# Fitting a nanobody to a strand and helix of an endonuclease

The site on this Thermoprotei endonuclease posed a problem of mixed chemistry. Hydrophobic side chains from a strand and a helix lay among charged and amide groups, so a binder had to cover the greasy surface without depriving its polar neighbours of partners.

Target sequence: MVAGLLVEDLAEGLLVRLGYVIKERRKKIVFEGVEVAEIDYLAEKEGEKYIVEVKAGRISVNDVRQVYTNSVLVNARPMIIARGYSNASAKVTAEKLGVEVLILDEYLEIVSIDELSAILESVVLSTLSKLLLAGSSLPENIDEEALSAIASSKTYEELKAKLKNPNKIISEFRKLGVFTLSGDFNVLRVQAEIALQKLRLFKIEKRLKEMEEKIS

Starting nanobody: QVQLVESGGGLVQAGGSLRLSCAASGYTDGILIVGWFRQAPGKEREGVAAMYIYDDKPLYADSVKGRFTISRDKGKNTVYLQMDSLKPEDTATYYCAALYKDSDGKPRKQWGQGTQVTVSS

Structure prediction before any mutation:
């Protein structure tokens, strides 16, 4: 199963390859000035506006009705990209309300090798870009010892021996931008190493600047 | 096609409570969202709370979070706004509004007539 971030990248790539032009991402939906929802994409194809929701799994009747209601608010055509339907009622509801549903797994079975290669390249580049952004704007007072502990541990169990509250620290580091990708511990470890190296380089550069000022 | 009638407004002391009702009639099968709005004299109308009808998902403005509760009675086609811990700045005319698809499938918005809420110090 592809991680949630990867599913969104696949969905965006498919939209572009199907001829949709992405106009907005994470568009807020309002009703008479009240924010009621946020949709994944506003897109256009052949002069028609679409709102697009991406679901990592199977969709319910409520998922279908939600996107339909939001489409009315925006005056756009409703679309969902998903892995399937939770039940027959969800499928019937989508058909009745005119909600276009793209089943990602079924669509990937019929794409050409060239189309699949382009989608995979887009996904790989997006994932690498997110990984390289780990730790781009960290506060100087971040717990460097904790960051080093994550980067140097081979398993989550080894990390538990080094840190008192590892889940809390991981959560806080995610808020700070250390972790830009979800995944198993190896994915967290790589991101922690990248962030740690950026922090150390920043500190070295700062010290060199201070030394230059003193000898001038 | 849809008519909305607010009720339950009145005068209340600060710290008190009121419950507003928005009764819908006519072609109600197409209602998608119902919201509460308010307008104080000399101010622009602002959103207070809203509810998606399909799952009763509530939404609130920050100024009323924790004090106001939107709910509904499916059997009566009525949406309620329970207002607790009222403050003088809550004084306004309160309106309900609905987004709905009419019997011809066209999107429509309908406003109620408003009900006055006055909170005294």
């Amino acid at each position: 199963m592809v991680a949630g971030l990867l599913v969104e990248d696949l969905a965006e790539g498919l939209l572009v390859r199907l001829g949709y032009v992405i106009k907005e991402r994470r568009k807020k939906i309002v009703f008479e000035g009240v924010e009621v929802a946020e949709i994944d994409y506003l897109a256009e194809k052949e002069g028609e506006k679409y709102i697009v929701e991406v679901k990592a799994g199977r969709i319910s009747v409520n998922d279908v009705r939600q996107v339909y209601t939001n489409s009315v608010l925006v005056n756009a055509r409703p679309m969902i990209i998903a892995r399937g339907y939770s039940n027959a009622s969800a499928k019937v509801t989508a058909e009745k309300l005119g909600v276009e549903v793209l089943i990602l797994d079924e669509y990937l079975e019929i794409v050409s090798i060239d189309e699949l290669s382009a989608i995979l390249e887009s996904v790989v580049l997006s994932t690498l870009s997110k990984l390289l952004l780990a730790g781009s704007s960290l506060p100087e007072n971040i717990d460097e010892e904790a960051l080093s502990a994550i980067a140097s541990s081979k398993t989550y169990e080894e990390l538990k021996a080094k840190l008192k509250n590892p889940n809390k620290i991981i959560s806080e580091f995610r808020k700070l931008g250390v972790f830009t990708l979800s995944g198993d511990f190896n994915v967290l470890r790589v991101q922690a190493e990248i962030a740690l190296q950026k922090l150390r380089l920043f500190k070295i550069e700062k010290r060199l600047k201070e030394m230059e000022e003193k000898i001038s | 096609q849809v008519q909305l009638v607010e009720s339950g407004g009145g005068l209340v002391q600060a710290g008190g409570s009121l419950r507003l009702s928005c009764a819908a009639s006519g072609y109600t099968d197409g209602i998608l969202i119902v919201g509460w709005f308010r307008q104080a004299p000399g101010k622009e109308r602002e959103g207070v709370a809203a509810m998606y009808i399909y799952d009763d998902k509530p939404l609130y403005a920050d100024s009323v979070k924790g004090r106001f509760t939107i709910s509904r009675d499916k059997g009566k086609n009525t949406v309620y706004l329970q207002m607790d811990s009222l403050k003088p700045e809550d004084t306004a005319t309160y309106y309900c509004a609905a987004l709905y698809k009419d019997s011809d499938g066209k999107p429509r918005k309908q406003w109620g007539q408003g009900t006055q809420v006055t909170v005294s110090s």

All structures and binding effects described here were computed rather than measured. Numbering runs sequentially along each chain, not by an antibody scheme, and residues belong to the binder unless marked as the target's. Each candidate was made from, and compared with, the best design so far, called the template.

## S103→R

S103→R, in the binder's CDR3 loop, was predicted to disfavor binding. The serine had no steady contact with the target, and the arginine variant could not be placed reliably, so the contacts did not explain the loss.

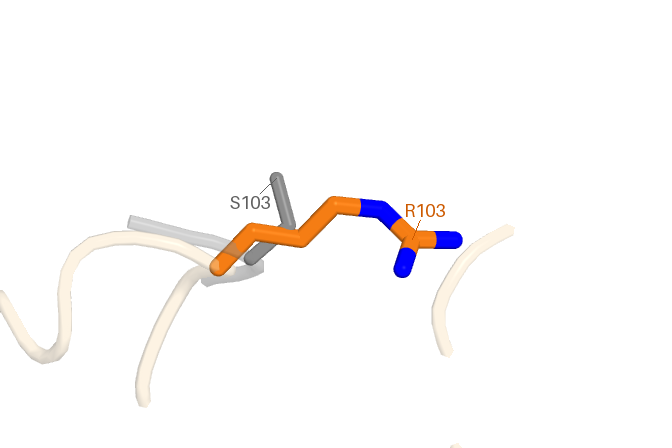
S103→R on the template's pose, with the old side chain gray and the new one orange; target residues, blue elsewhere, are too distant to appear. Here and below, any dashes link polar atoms that lie close in one sampled model; the text goes by what most predictions agree on, which may be fewer bonds.

## I33→F + Y54→N

Variant I33→F + Y54→N showed a computed loss in affinity. I33 in CDR1 had packed against target F31, T69 and L73, and Y54 in CDR2 against target N62, R65 and Q66. No dependable pose emerged. Crowding at 33 or loss of the ring at 54 could have been responsible.

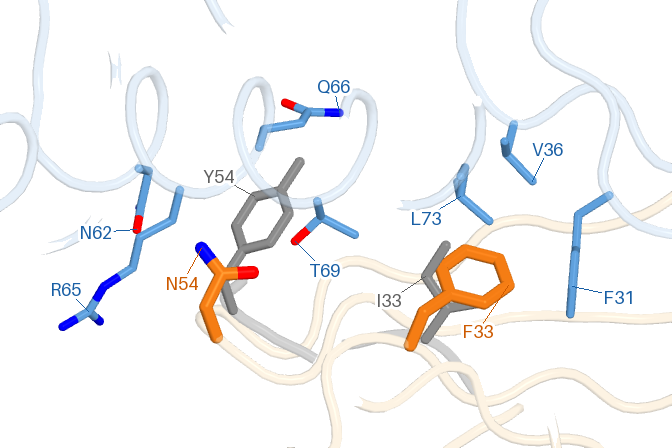
I33→F + Y54→N with target F31, N62, R65, Q66, T69 and L73.

## G35→N

With G35→N, the binder was predicted to hold the target less firmly. This CDR1 glycine had just grazed target F31. The variant's placement was uncertain, but there may have been little room for a polar side chain beside that ring.

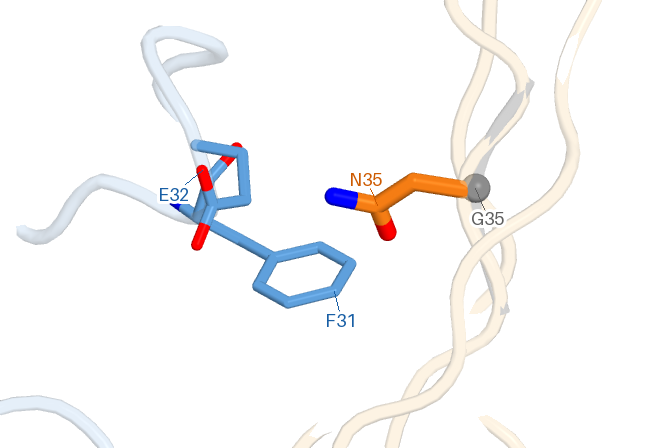
G35→N on the template's pose, near target F31 and E32.

## K101→W

K101→W in CDR3 was modelled as unfavorable to binding. The lysine had rested on target V72, and the variant had no clear binding position. A rigid indole perhaps fitted less easily than a flexible chain.

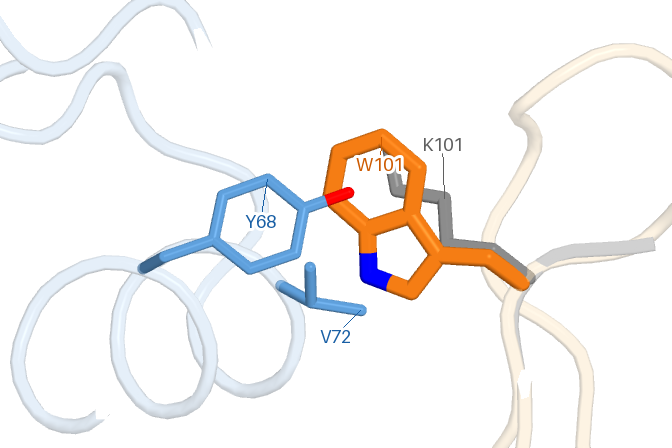
K101→W on the template's pose, beside target Y68 and V72.

## Y54→N + K109→R

Variant Y54→N + K109→R lost predicted affinity. Y54 had covered target N62, R65 and Q66, while K109 in CDR3 had formed a salt bridge with target E32. Arginine preserves that charge, casting suspicion on the missing ring, but the effects were not separated and the new contacts were unresolved.

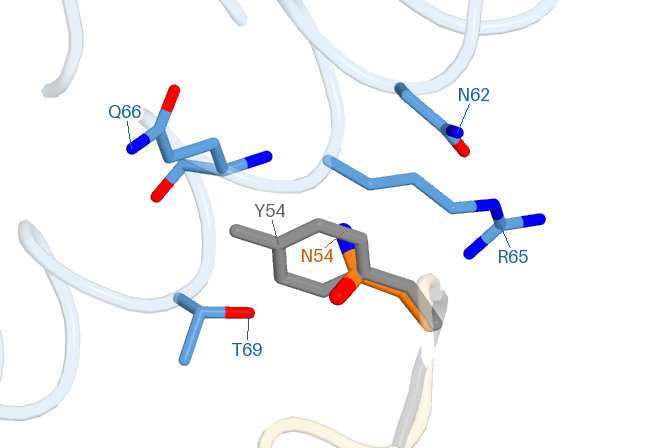
Y54→N on the template's pose, with target N62, R65, Q66 and T69.

## Y52→D + L59→R

With Y52→D + L59→R, the modelled grip weakened. Both CDR2 residues had packed against target V36. Y52 had also touched target T69 and hydrogen-bonded to target N70 and the V36 backbone. No reliable pose remained, plausibly because charged groups are costly to bury against a valine.

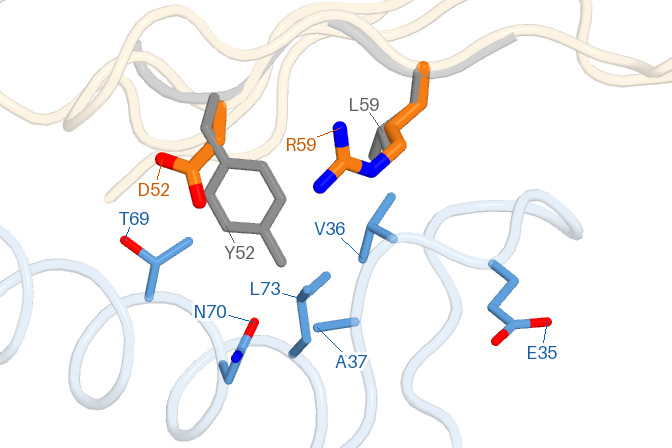
Y52→D + L59→R on the template's pose, with target E35, V36, T69 and N70.

## Y52→I

Y52→I alone was predicted to disfavor binding. Isoleucine is hydrophobic, but lacks tyrosine's reach and the hydroxyl needed for side-chain hydrogen bonds. Although the variant could not be positioned with confidence, the result suggested that greasiness was not enough between target V36 and N70.

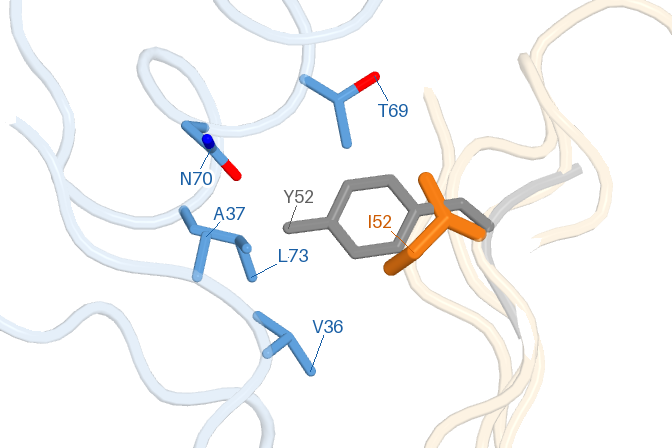
Y52→I on the template's pose, among target V36, A37, T69, N70 and L73.

## L32→F

Variant L32→F brought a computed drop in affinity. The CDR1 leucine had leaned on target V72. The new contacts were uncertain, but a broad, flat ring may have suited that spot on the helix less well.

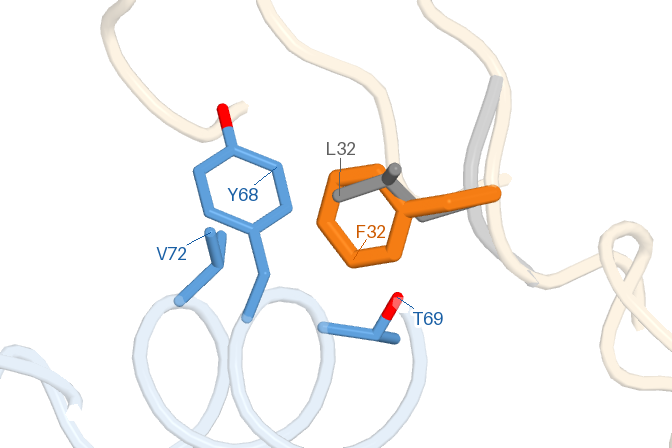
L32→F on the template's pose, beside target Y68, T69 and V72.

## Y54→H + L59→I

With Y54→H + L59→I, the binder was expected to hold less tightly. Histidine offered target N62, R65 and Q66 a smaller, more polar ring, while isoleucine moved a branch point beside target V36. No trustworthy pose resulted, and neither substitution could be blamed alone.

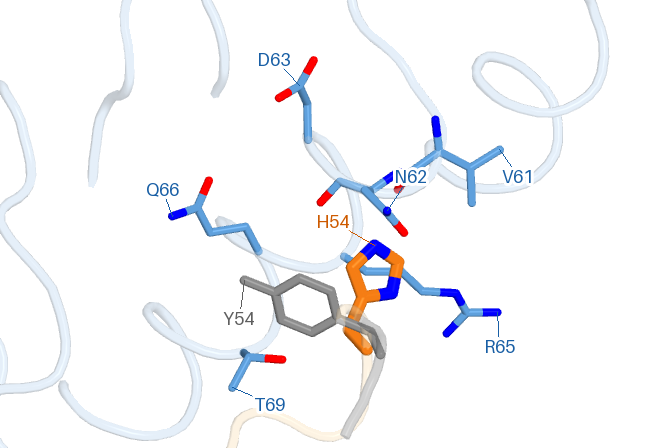
Y54→H on the template's pose, with target N62, R65 and Q66.

## V34→M + P107→M

V34→M + P107→M worked against predicted binding. The binder's V34 in CDR1 had made no steady contact, and P107 in CDR3 had only brushed target V72. The variant's pose was unresolved. Altered internal packing or a loop loosened by losing proline was possible, but the contacts gave no answer.

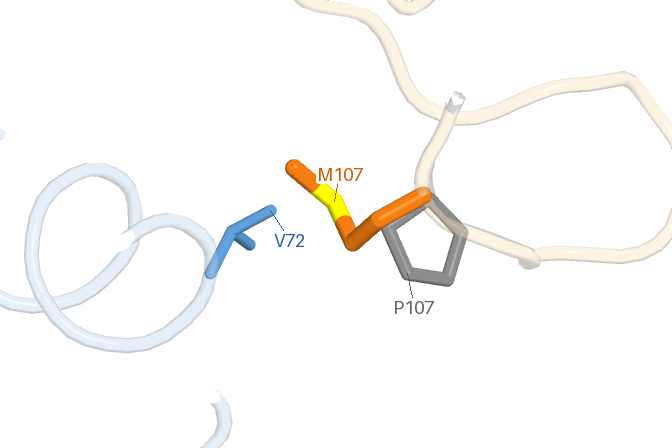
P107→M on the template's pose, near target V72.

## Y54→K

Variant Y54→K showed a predicted loss in affinity. It replaced the ring lying against target R65 with a flexible, positively charged chain. No secure pose was found, though lost packing and charge repulsion were both plausible causes.

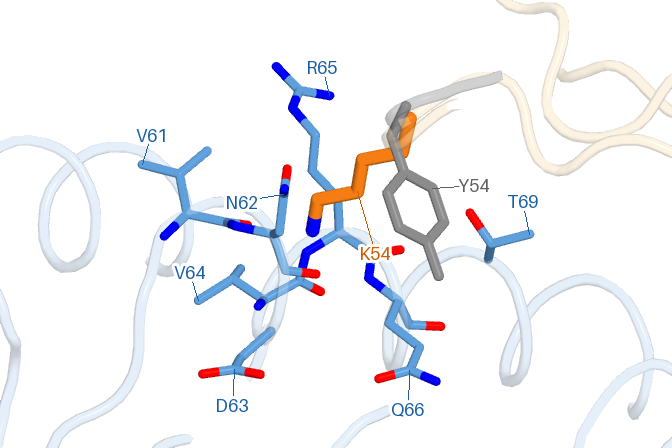
Y54→K on the template's pose, with target N62, D63, R65 and Q66.

## Y54→V

With Y54→V, the computed hold also loosened. Placement was again uncertain, but valine was probably too short to span target N62, R65 and Q66. Because it is uncharged, repulsion could not explain every loss here; the missing tyrosine ring was the common feature.

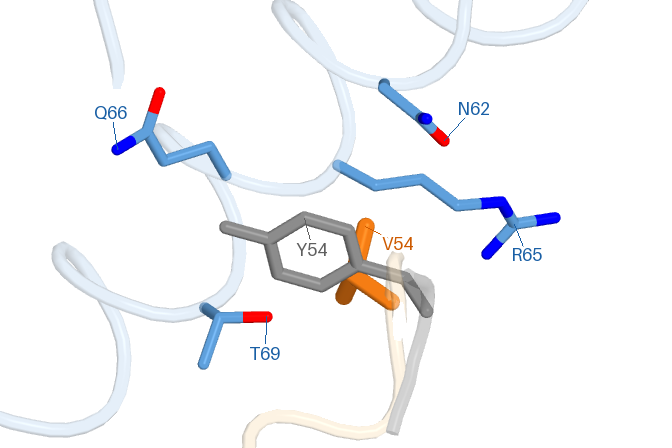
Y54→V on the template's pose, beside target N62, R65, Q66 and T69.

## D29→S + L59→I

D29→S + L59→I was predicted to favor binding, and this candidate became the template. Position 29 in CDR1 made no steady contact before or after, and I59 packed against target V36 as leucine had. Removing a negative charge or reshaping the hydrophobic contact might have helped, but the contacts did not settle which. L59→I had also appeared in a losing pair, a reminder that paired results say little about either member.

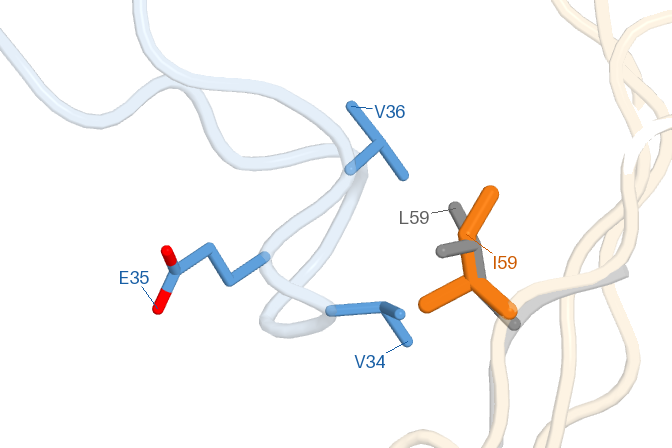
L59→I beside target V34, E35 and V36.

## Y54→F

Variant Y54→F gained computed affinity and was carried forward. Phenylalanine kept the packing against target N62, R65 and Q66, and nearby Y52 gained packing against target N70. The hydroxyl at 54 was therefore dispensable. Together with the earlier replacements, this suggested that a six-membered aromatic ring mattered, since even polar side chains offer carbon surfaces for a ring to cover.

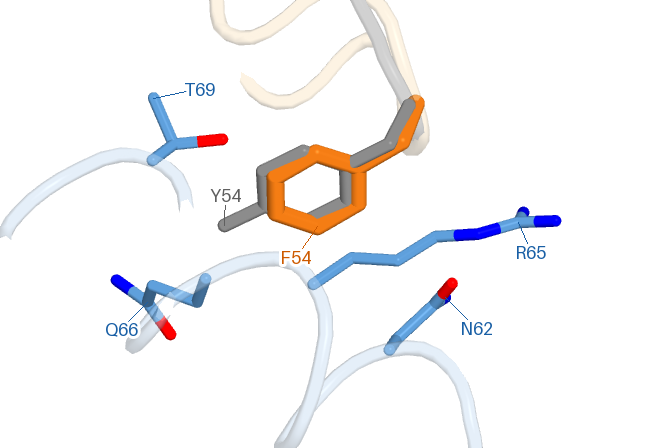
Y54→F with target N62, R65, Q66 and T69.

## D55→N

With D55→N, the binder was predicted to hold the target more firmly, and the substitution joined the template. In CDR2, a glancing contact with target N62 gave way to an equally light one with target Q66, while I33 lost its packing against target L73. These shifts did not explain the gain, although a neutral amide may be cheaper than a carboxylate to shield from water.

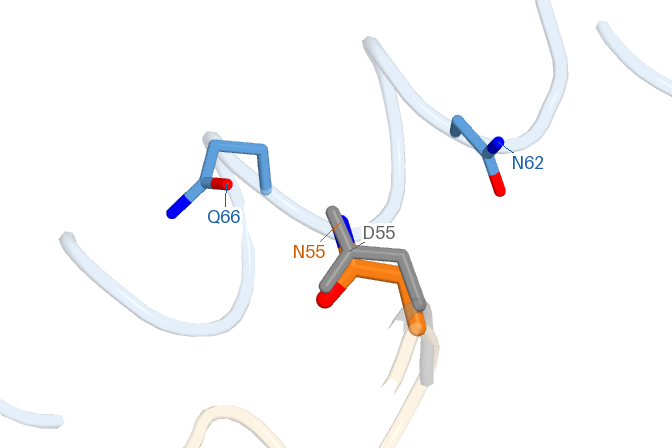
D55→N near target N62 and Q66.

## S103→R on the updated template

This time S103→R had a neutral influence on predicted binding and was not kept. Neither side chain touched the target steadily. The same substitution had been unfavorable in the starting design, so its effect apparently depended on the surrounding sequence.

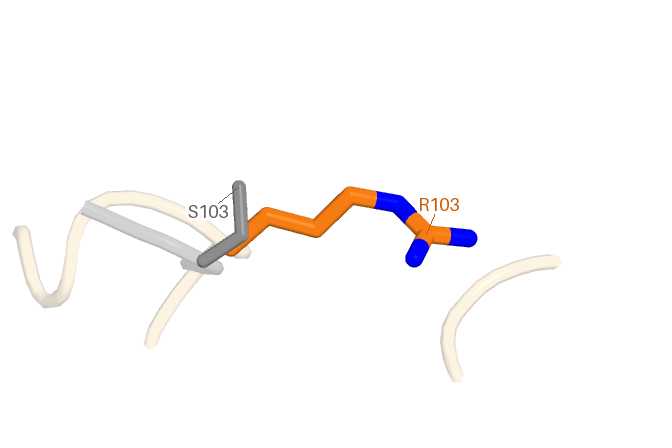
S103→R, with no target residue near enough to be drawn.

## Y52→I on the updated template

Variant Y52→I suffered a large loss in computed affinity. By now the tyrosine packed against target V36, Q66, T69 and N70 and hydrogen-bonded to that asparagine. Its replacement again left no reliable pose, suggesting that the intervening gains could not make up for this bridge between strand and helix.

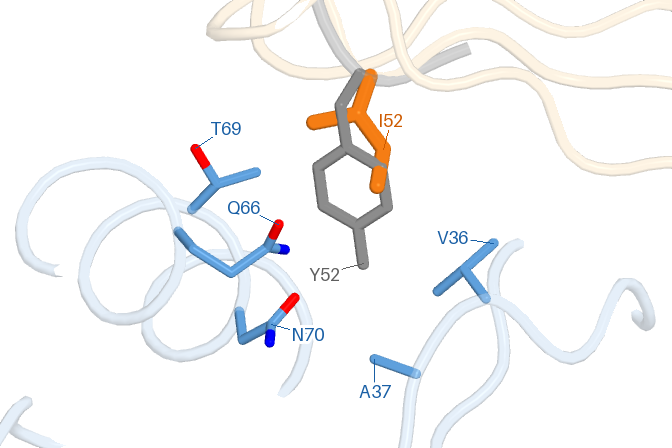
Y52→I on the template's pose, among target V36, A37, Q66, T69 and N70.

## K101→E

With K101→E, the modelled hold was about as firm as before, and the template stayed unchanged. Like lysine, glutamate packed against target Y68 and V72, and it added a hydrogen bond to that tyrosine. The new bond may merely have repaid the cost of displacing water. Given the earlier loss with tryptophan, a slender shape seemed more important here than charge.

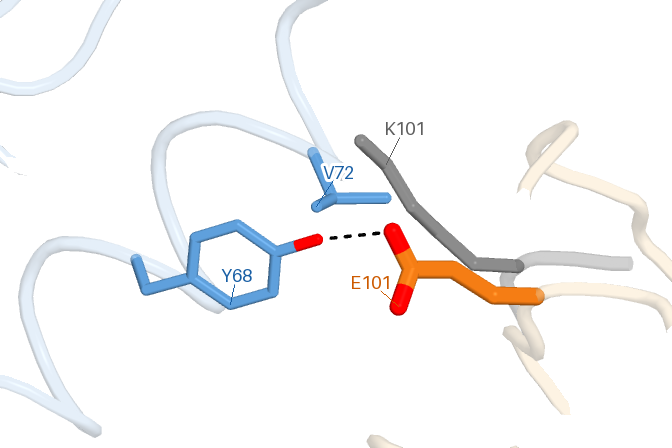
K101→E beside target Y68 and V72.

## The resulting design and what the site favors

The best design carried D29→S + Y54→F + D55→N + L59→I. Its predicted binding was far better than that of the starting nanobody, and its interface was modelled with confidence.

Final sequence: QVQLVESGGGLVQAGGSLRLSCAASGYTSGILIVGWFRQAPGKEREGVAAMYIFNDKPIYADSVKGRFTISRDKGKNTVYLQMDSLKPEDTATYYCAALYKDSDGKPRKQWGQGTQVTVSS

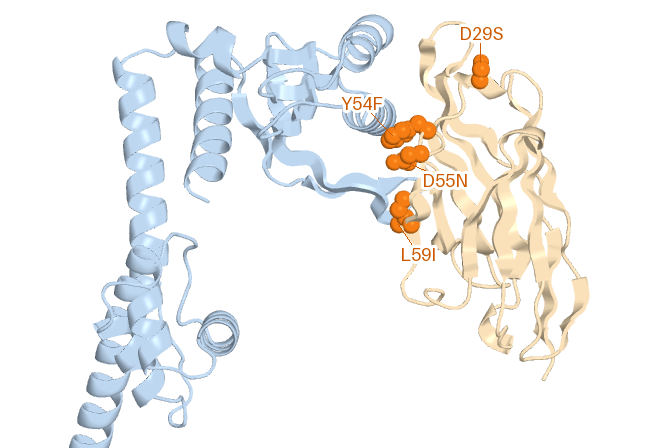
The final complex, with the target pale blue, the binder pale orange and the substituted side chains as orange spheres.

The predictions favored two aromatic residues in CDR2: tyrosine at 52, packing across the site and hydrogen-bonding to target N70, and phenylalanine at 54, covering target N62, R65 and Q66. Around them, L32, I33, I59, L99 and framework F37 met the hydrophobic surface of target F31, V34, V36, Y68, V72 and L73. Target E32 formed a salt bridge with K109 and packed against framework W111. F37, L99 and W111 were never varied, so their roles rested on modelled contacts alone.

Elsewhere, the predictions preferred a neutral amide to an acid at 55, accepted a slender chain of either charge at 101, and supported S29 and I59 as a pair. They argued against extra bulk at 32, 35 or 101 and, most consistently, against giving up the six-membered rings at 52 and 54.